Scientist: What surface of the target does this antibody cover?

Colleague: It lies across several strands of MutT, a DNA mismatch repair protein from Actinomycetota, and reaches the helices and loops beside them. The surface mixes hydrophobic patches, charged side chains and exposed backbone.

Scientist: Here is the target sequence: MSEQIVLAAGGIIRNNSNEFLVIHRSKYDDWSFPKGKLDHGEELEECALREVHEETGFYCELRDFLGTVAYVDRKGREKKVYYWQMKILDGYFQENSEVDAIDWLHKAQALEILSYSHDRELLTQISST

And here is the starting antibody Fv: VH: EVQLVESGGGVVQPGRSLRLSCAASGFSFRFTYMHWVRQAPGKGLEWVAVITDVEGKTYYADSVKGRFTISRDNSKSTLYLQMNNLRAEDTAVYYCARGRVNTVTFPGSPFGDFDYWGQGTLVTVSS VL: QSVLTQPPSVSAAPGQKVTISCSGSSSNIGSYGVSWYQQLPGTAPKLLIYDNSKRQSGIPDRFSGSKSGTSATLGITGLQTGDEADYYCGTYDSSSNSAVFGGGTKLTVL

Folding the sequences together gives this model.
């Protein structure tokens, strides 16, 4: 049987003050980590960096691979998201069609604002420092 | 259609080596955890090893650690098991198994469901 | 000595129901999802149930699974002679950092 899995990648970005970047999407009124679908022929690391830049305006340095989050989307398809830790090298946020706000939050506050349990579970495994 | 086809089994003397292969098709091989599971004649199932999709990290059962090496070639959609210093207790049918997609997975985190299995290849270690 | 304990055998007549138990501990069944596998004679195992109670694609609804505490149960109703097989439970065990299986249960349909 062939399998239909939506592949995506994203970043968990930490600044020098140990705050984590979370994004707000106006369409869903939710807070989450920046991520997006893998393009044809793209490597996962490229996708993670590209999607972070597209959604946040930041150019990042790829750090350790963190893990994956899998869930069933609204269309009944399995989705698998690969997350890397990242640090900002350059850039700035400008509101765009998908993301209308960002925030920098310490782990405890980020856990309170994140809209999805799989994102909170992922962040829980990351050290506050 | 998901298919996993093992090969490379046979009869060998203790202390010798064998290399098993598992040809995979019908799914995105490079984006899956792949496992080896074995079954001694008349006995139950025993997990042997896993290789992850990102960074190719490997983990082994204590019974084979230091003697067996799991590896993969994503360009050929093929999983391997190099078995060195074989012992009589390694006699078993060796199955290639695909790991089921889990809710949240970290390197070294839980992985215990096997949604597709190959037919197995028999390894017999005897004098 | 399997980490997970199953009865060595169970039997029932065609059309009847059986249950197969799987006992573990807090380091495995108590904390992680349980899967069940059917192994017909001379064949590879096949996944029946995952995450305690979810059926794999193509598995008829007469197969069911449940978990309570550190024990799991596979239920099979409407037994058929083709159900005669070995059945294994499996899960993750944090104490050994390994996938673990029960010792298997032979189902005989009489």
């Amino acid at each position: 049987m062939s399998e239909q899995i939506v592949l995506a990648a994203g970043g968990i970005i930490r600044n020098n003050s140990n705050e984590f970047l979370v994004i707000h999407r106006s369409k869903y009124d939710d807070w989450s980590f920046p991520k997006g679908k893998l393009d044809h022929g793209e490597e996962l690391e490229e996708c993670a960096l590209r999607e972070v830049h597209e959604e946040t305006g930041f150019y990042c340095e790829l750090r350790d691979f963190l893990g994956t989050v899998a869930y069933v989307d609204r269309k009944g398809r399995e989705k698998k998201v690969y997350y890397w830790q990242m640090k900002i090298l350059d850039g700035y946020f400008q509101e765009n069609s998908e993301v209308d706000a960002i925030d920098w939050l310490h782990k405890a506050q980020a856990l309170e604002i994140l809209s999805y349990s799989h994102d909170r579970e992922l962040l829980t495994q990351i050290s506050s420092t | 259609e998901v298919q996993l086809v093992e090969s490379g089994g046979g009869v060998v003397q203790p202390g010798r080596s064998l290399r098993l292969s598992c040809a995979a098709s019908g799914f995105s091989f490079r984006f899956t955890y792949m496992h080896w599971v074995r079954q001694a004649p008349g006995k139950g199932l025993e997990w042997v090893a896993v290789i992850t999709d990102v960074e190719g990290k490997t983990y082994y059962a204590d019974s084979v650690k230091g003697r067996f090496t799991i590896s993969r070639d994503n360009s050929k959609s093929t999983l391997y098991l190099q078995m060195n210093n074989l012992r009589a207790e390694d006699t078993a049918v060796y199955y290639c198994a695909r790991g089921r997609v889990n809710t949240v997975t970290f390197p070294g985190s839980p992985f215990g469901d096997f949604d597709y299995w190959g037919q197995g290849t028999l390894v017999t270690v005897s004098s | 000595q399997s980490v997970l304990t199953q009865p060595p055998s169970v039997s029932a007549a065609p059309g009847q129901k059986v249950t197969i138990s799987c006992s573990g501990s807090s380091s495995n069944i108590g904390s992680y999802g349980v899967s069940w596998y059917q192994q017909l004679p001379g064949t590879a195992p096949k996944l029946l149930i995952y995450d305690n109670s979810k059926r794999q694609s193509g598995i008829p609804d007469r197969f069911s699974g449940s978990k309570s505490g550190t024990s799991a149960t596979l239920g099979i109703t409407g037994l058929q002679t083709g159900d005669e097989a070995d059945y294994y439970c499996g899960t993750y065990d944090s104490s050994s950092n390994s996938a673990v299986f029960g010792g298997g249960t032979k189902l005989t349909v009489l």

How should I read the interface?

Colleague: The structures and binding effects all come from prediction, so treat them as plausible estimates that no measurement backs. H: and L: mark the heavy and light chains, each numbered sequentially, and unprefixed residues are the target's.

The heavy chain makes the main contacts. H:Phe31 rests on Leu7 and Leu44, H:Val54 on Phe65 and Tyr82, and CDR-H3 pairs its backbone with Thr68 and Ala70. Salt bridges join H:Arg30 to Glu43, H:Asp53 to Lys80 and H:Arg98 to Glu3.

Scientist: What happens with H:F31L in CDR-H1 and H:V104Y in CDR-H3?

Colleague: Predicted affinity is much lower, and the variant has no reliable pose. Leucine may fill the Leu7 and Leu44 patch less well than a flat ring, while tyrosine may be too bulky where valine meets Glu121. Either could be responsible.

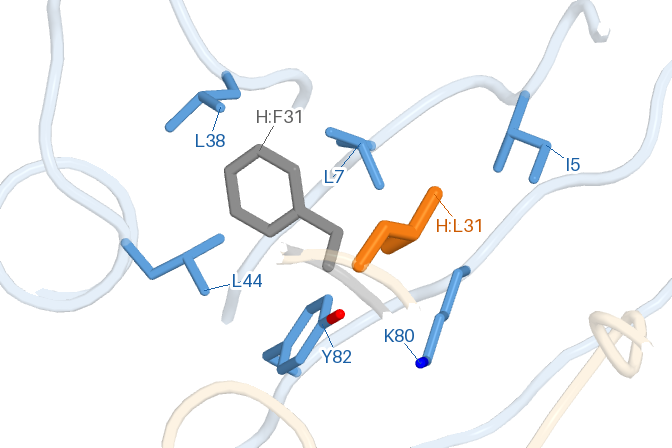
H:F31L overlaid on the earlier pose near Leu7, Leu44 and Tyr82, with the old side chain gray, the new one orange and target residues blue. Throughout, dashed lines are the polar contacts of just the one model drawn; the text goes by what most predictions agree on, which may be fewer bonds.

Scientist: And H:D53P in CDR-H2 together with H:V104D?

Colleague: This also gives much lower predicted affinity, with no dependable placement. Proline cannot reproduce the aspartate's salt bridge to Lys80 or its hydrogen bond to Tyr82. The new aspartate at H:104 would also sit near Glu121, where like charges probably repel.

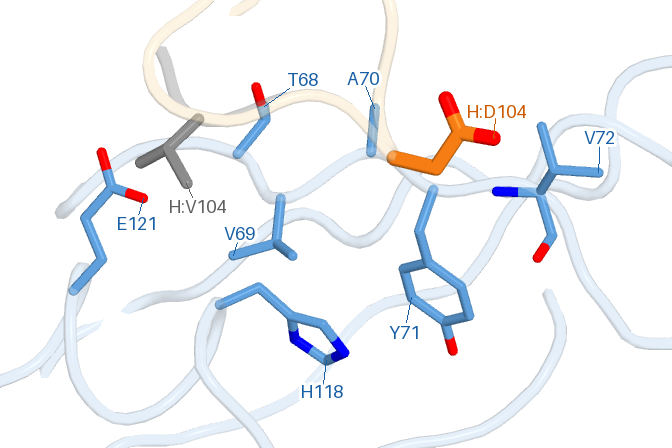
H:V104D overlaid on the earlier pose near Val69, His118 and Glu121.

Scientist: How about H:V101L and H:V104I, both in CDR-H3?

Colleague: Predicted affinity is much higher, and this becomes the working design. H:Val101 only grazes Ile5 and Ala70, whereas leucine settles against both and Glu78. H:Ile104 trades the Glu121 contact for packing on Gly67, with backbone hydrogen bonds to Thr68 and Gln125. A little more hydrophobic bulk seems to seat the loop better, though the mutations share the credit.

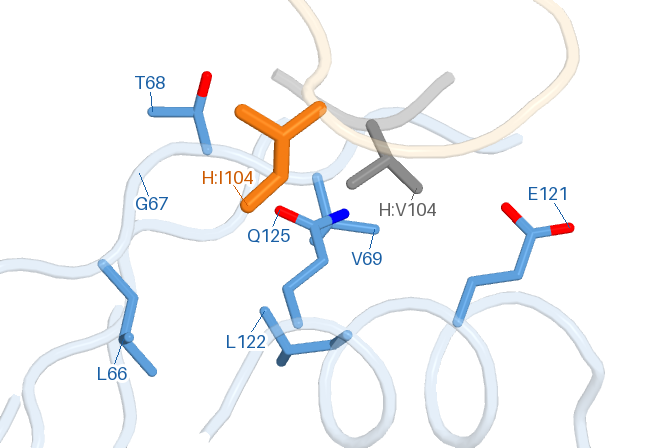
H:V104I beside Gly67, Thr68, Glu121 and Gln125.

Scientist: What does H:V54I in CDR-H2 do alongside H:L101H?

Colleague: It leaves predicted affinity far below the working design's, and the pose is uncertain. Isoleucine might crowd the spot where valine meets Phe65 and Tyr82, or the more polar histidine might be a poor substitute against Ile5 and Ala70.

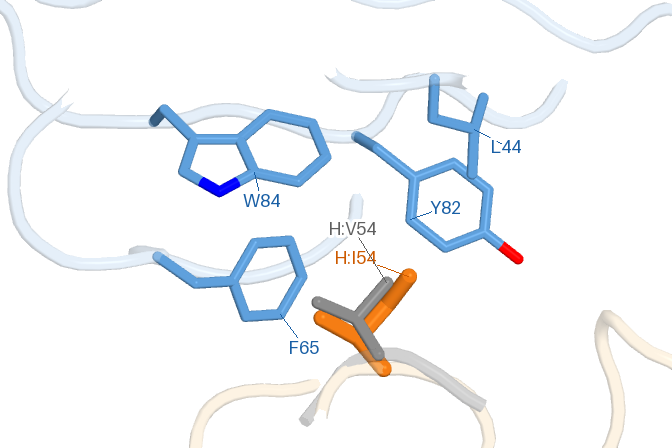
H:V54I among Leu44, Phe65, Tyr82 and Trp84.

Scientist: Suppose H:F31L is paired with H:L101V?

Colleague: Much lower predicted affinity results, without a trustworthy pose. The variant gives up the ring lying against Leu7, Leu38 and Leu44, and returns H:101 to the valine that hardly reached the target. Shrinking both side chains probably loosens the fit.

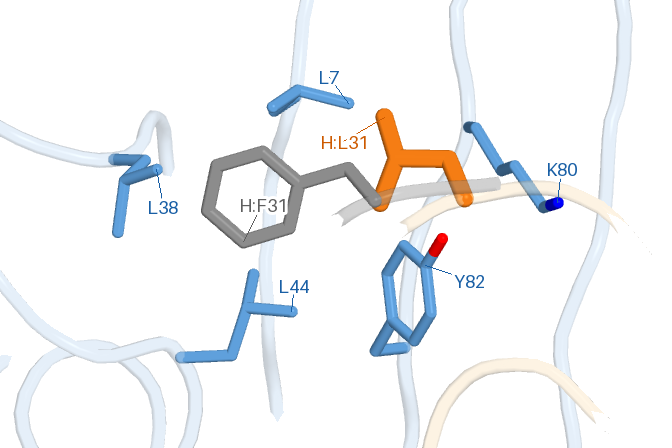
H:F31L near Leu7, Leu38 and Leu44.

Scientist: What about H:I104T with H:F106A, in CDR-H3?

Colleague: Predicted affinity drops steeply, and no clear binding mode emerges. In the working design, H:Ile104 lies against Gly67 and H:Phe106 has a backbone hydrogen bond to Glu121. Such a bond needs no particular side chain, so I suspect the loss of hydrophobic bulk unsettles the loop.

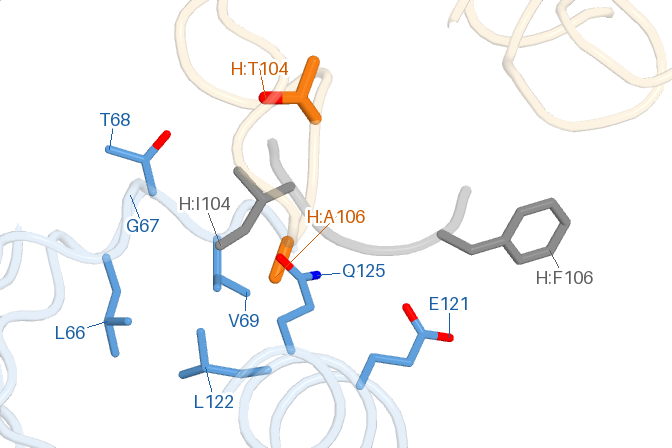
H:I104T and H:F106A overlaid on the earlier pose near Gly67, Glu121 and Gln125.

Scientist: And H:R30A alone, in CDR-H1?

Colleague: Predicted affinity is about the same. The salt bridge to Glu43 disappears and alanine makes no lasting contact, so that charge pair apparently adds little, perhaps because water competes for it. The working design keeps its arginine.

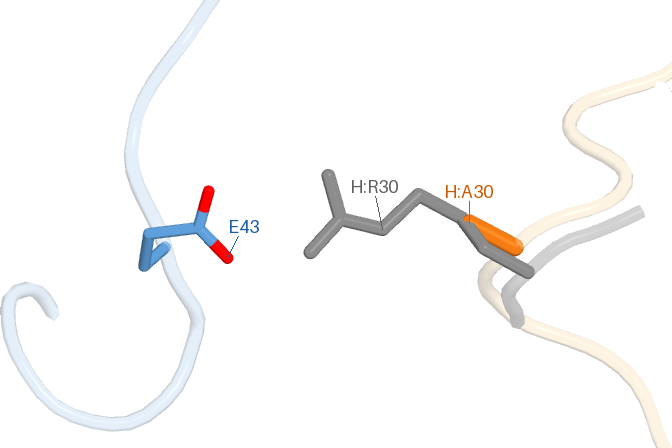
H:R30A next to Glu43.

Scientist: How does H:T105Q fare in CDR-H3?

Colleague: It has lower predicted affinity. Threonine packs against Val69 and Glu121, while glutamine loses that packing and makes a backbone hydrogen bond with Thr68. A short, branched residue may suit this strand-like stretch better than a long, flexible one.

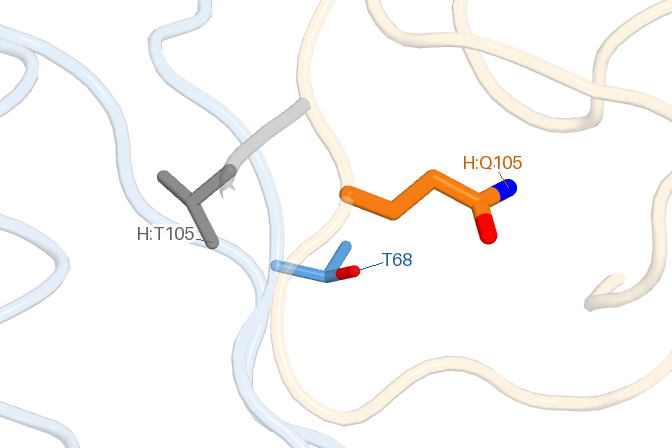
H:T105Q beside Thr68, with the earlier binder laid onto the new pose.

Scientist: What about H:P107R, further along that loop?

Colleague: Predicted affinity is much higher, making this the working design. The proline has no steady contact by this stage, but arginine pairs its backbone with Leu66. H:Ile104 also gains packing on Leu122, and H:Phe106 on Leu66 and Ile126. Proline lacks a backbone NH and restricts the chain, so its removal may matter more than the added charge.

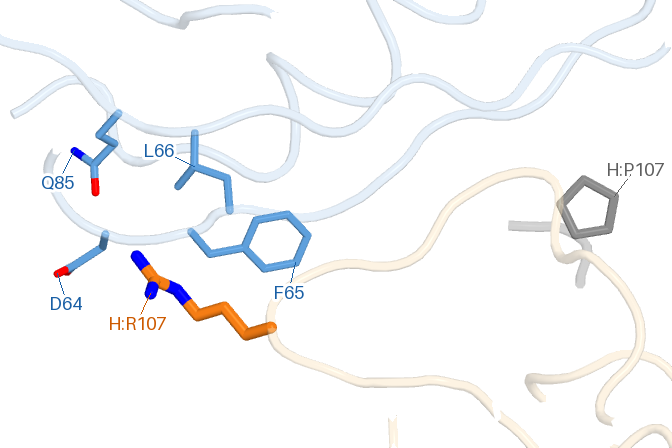
H:P107R near Asp64, Phe65 and Leu66, with the earlier binder laid onto the new pose.

Scientist: What does H:F106H do next door?

Colleague: It sends predicted affinity much lower and leaves the pose unresolved. Phenylalanine lies against Leu66, Gln125 and Ile126, between strand and helix. Histidine is aromatic too, but smaller and more polar, so this single mutation suggests the site needs a hydrophobic side chain.

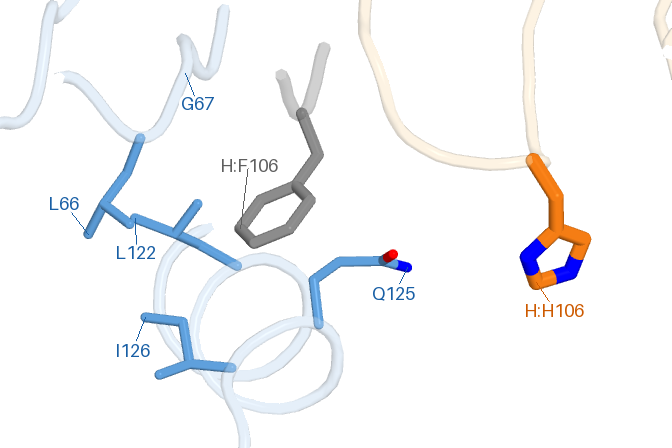
H:F106H overlaid on the earlier pose near Leu66, Gln125 and Ile126.

Scientist: And H:F31R combined with H:V54L?

Colleague: For that pair, predicted affinity is far lower, with no credible pose. Arginine would bring a charge into the hydrophobic patch of Leu7, Leu38, Leu44 and Tyr82. Leucine branches differently from valine and may also fit poorly against Phe65 and Tyr82.

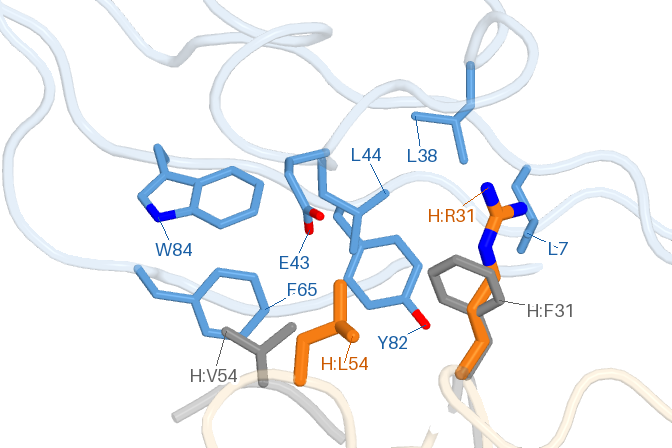
H:F31R and H:V54L overlaid on the earlier pose near Leu7, Leu44, Phe65 and Tyr82.

Scientist: How about H:R30L with H:T105H?

Colleague: Predicted affinity falls a long way, and the placement is unreliable. H:Arg30 contacts Glu43 and the Glu42 backbone, but its earlier replacement by alanine changed little. That makes me suspect H:105, where threonine now hydrogen-bonds to both the backbone and side chain of Thr68, a close fit that histidine could disrupt.

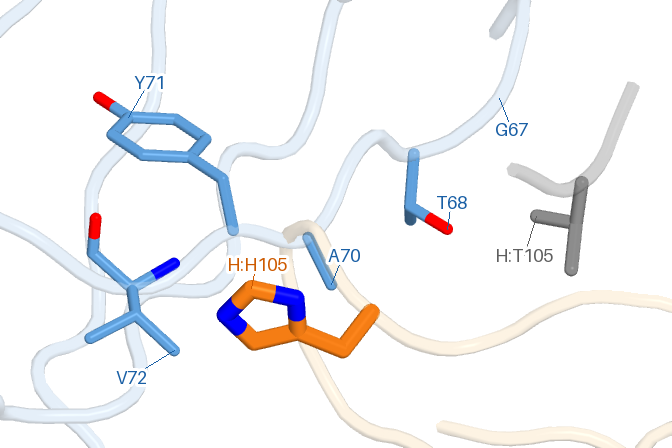
H:T105H overlaid on the earlier pose near Gly67, Thr68 and Ala70.

Scientist: What comes of H:V54I with H:R98S, at the start of CDR-H3?

Colleague: The variant has much lower predicted affinity. Isoleucine keeps the Phe65 and Tyr82 contacts, but serine loses the Glu3 salt bridge, and the antibody shifts. H:Asp53 parts from Lys80 and H:Thr103 from Ala70. New contacts, from H:Glu55 to Phe65 and from H:Arg100 to the backbone of Ser2 and Glu3, apparently cannot compensate.

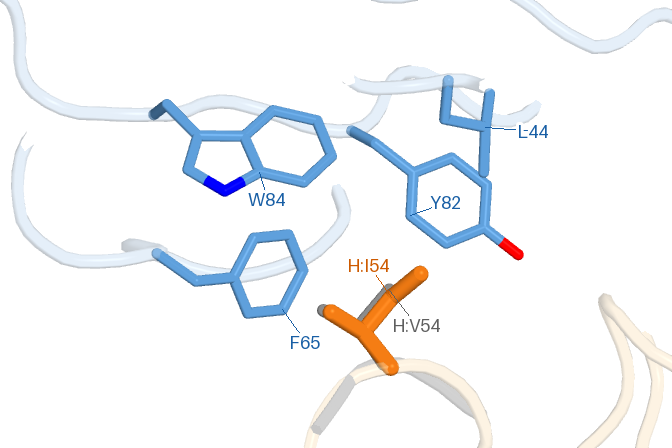
H:V54I beside Phe65 and Tyr82.

Scientist: And if H:V54I comes with H:R98K?

Colleague: Again, predicted affinity is much lower. Lysine keeps the charge but makes no steady contact with Glu3, even as H:Ile54 adds Trp84 and H:Glu55 meets Phe65. Arginine's reach and geometry may matter, but both replacements of it include H:V54I, so that mutation could be the cause too.

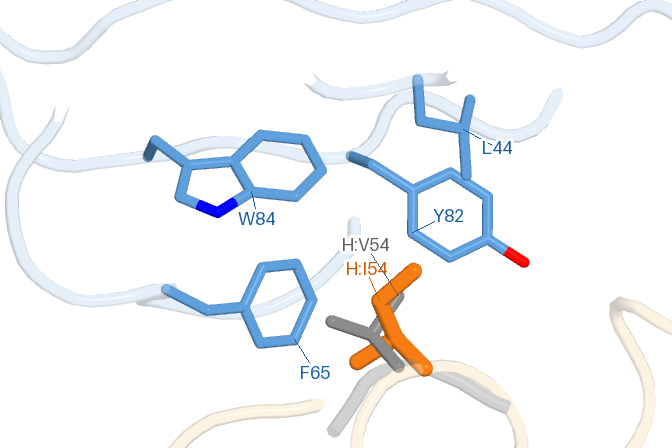
H:V54I near Phe65, Tyr82 and Trp84.

Scientist: What about H:I104D and H:F106Y?

Colleague: Together they give far lower predicted affinity and no settled pose. Aspartate puts a negative charge where isoleucine packs against Val69, Glu121 and Leu122. Tyrosine adds a hydroxyl near Leu66 and Ile126, which could be costly to bury.

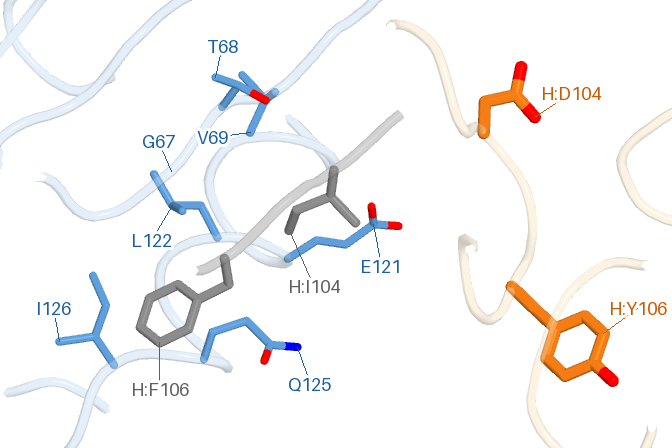
H:I104D and H:F106Y overlaid on the earlier pose near Val69, Glu121, Leu122 and Ile126.

Scientist: How do H:G56N in CDR-H2 and H:N102A in CDR-H3 turn out?

Colleague: Predicted affinity is higher, and both enter the working design. H:56 makes no steady contact before or after, and H:102 only brushes Ala70 either way. The contacts don't explain the gain, though loop shape might.

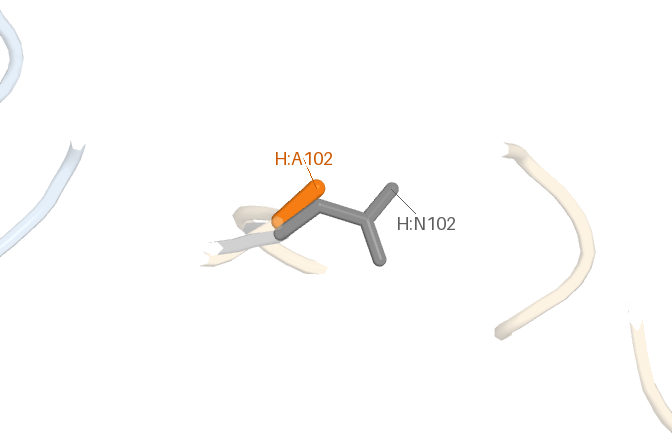
H:N102A, with no target residue close enough to be drawn.

Scientist: And H:I104P with H:F106E?

Colleague: Predicted affinity is much lower, with the pose in doubt. Proline replaces the isoleucine resting on Glu121 and Leu122 and may distort the neighboring backbone pairing. Glutamate would put a charge against hydrophobic Leu66 and Ile126.

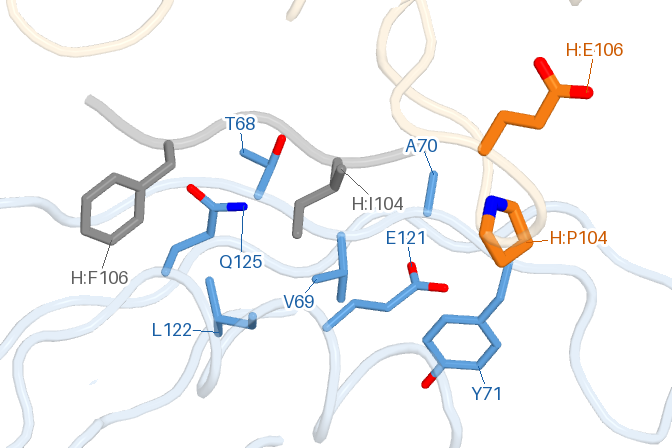
H:I104P and H:F106E overlaid on the earlier pose near Thr68, Glu121, Leu122 and Gln125.

Scientist: Which design is best overall?

Colleague: The one carrying H:G56N, H:V101L, H:N102A, H:V104I and H:P107R. Its predicted affinity is much higher than the starting antibody's, and its interface is modelled with confidence.

Its sequence is: VH: EVQLVESGGGVVQPGRSLRLSCAASGFSFRFTYMHWVRQAPGKGLEWVAVITDVENKTYYADSVKGRFTISRDNSKSTLYLQMNNLRAEDTAVYYCARGRLATITFRGSPFGDFDYWGQGTLVTVSS VL: QSVLTQPPSVSAAPGQKVTISCSGSSSNIGSYGVSWYQQLPGTAPKLLIYDNSKRQSGIPDRFSGSKSGTSATLGITGLQTGDEADYYCGTYDSSSNSAVFGGGTKLTVL

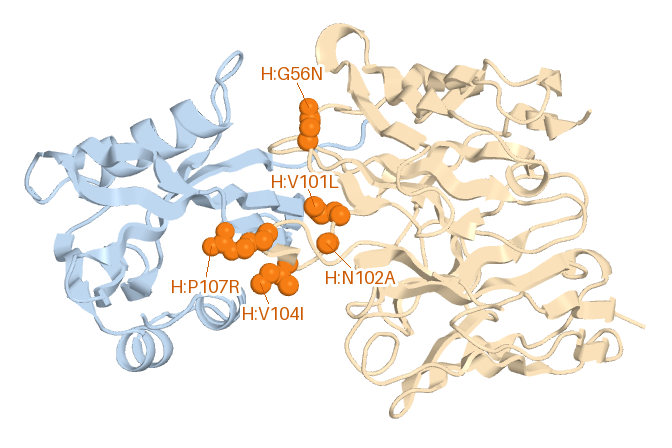
The final complex, with the target pale blue, the binder pale orange and side chains that differ from the start as orange spheres.

Scientist: So what does this target want from a binder?

Colleague: The predictions favor a CDR-H3 that pairs its backbone with the target's strand, H:Thr103 with Ala70, H:Thr105 with Thr68 and H:Arg107 with Leu66. That goes with a compact threonine at H:105 and arginine over proline at H:107. Hydrophobic side chains flank this pairing: H:Leu101 against Ala70, Glu78 and Lys80, H:Ile104 against Glu121 and Leu122, and H:Phe106 against Leu66, Gln125 and Ile126.

Elsewhere they favor keeping H:Phe31 on Leu7, Leu44 and Tyr82, the small H:Val54 on Phe65 and Tyr82, and the salt bridges from H:Asp53 to Lys80 and H:Arg98 to Glu3, although those positions only change in paired mutations. The bridge from H:Arg30 looks dispensable. What the predictions argue against is polar or charged groups on the hydrophobic patches, negative charge near Glu121, and proline or extra bulk that disturbs the backbone pairing.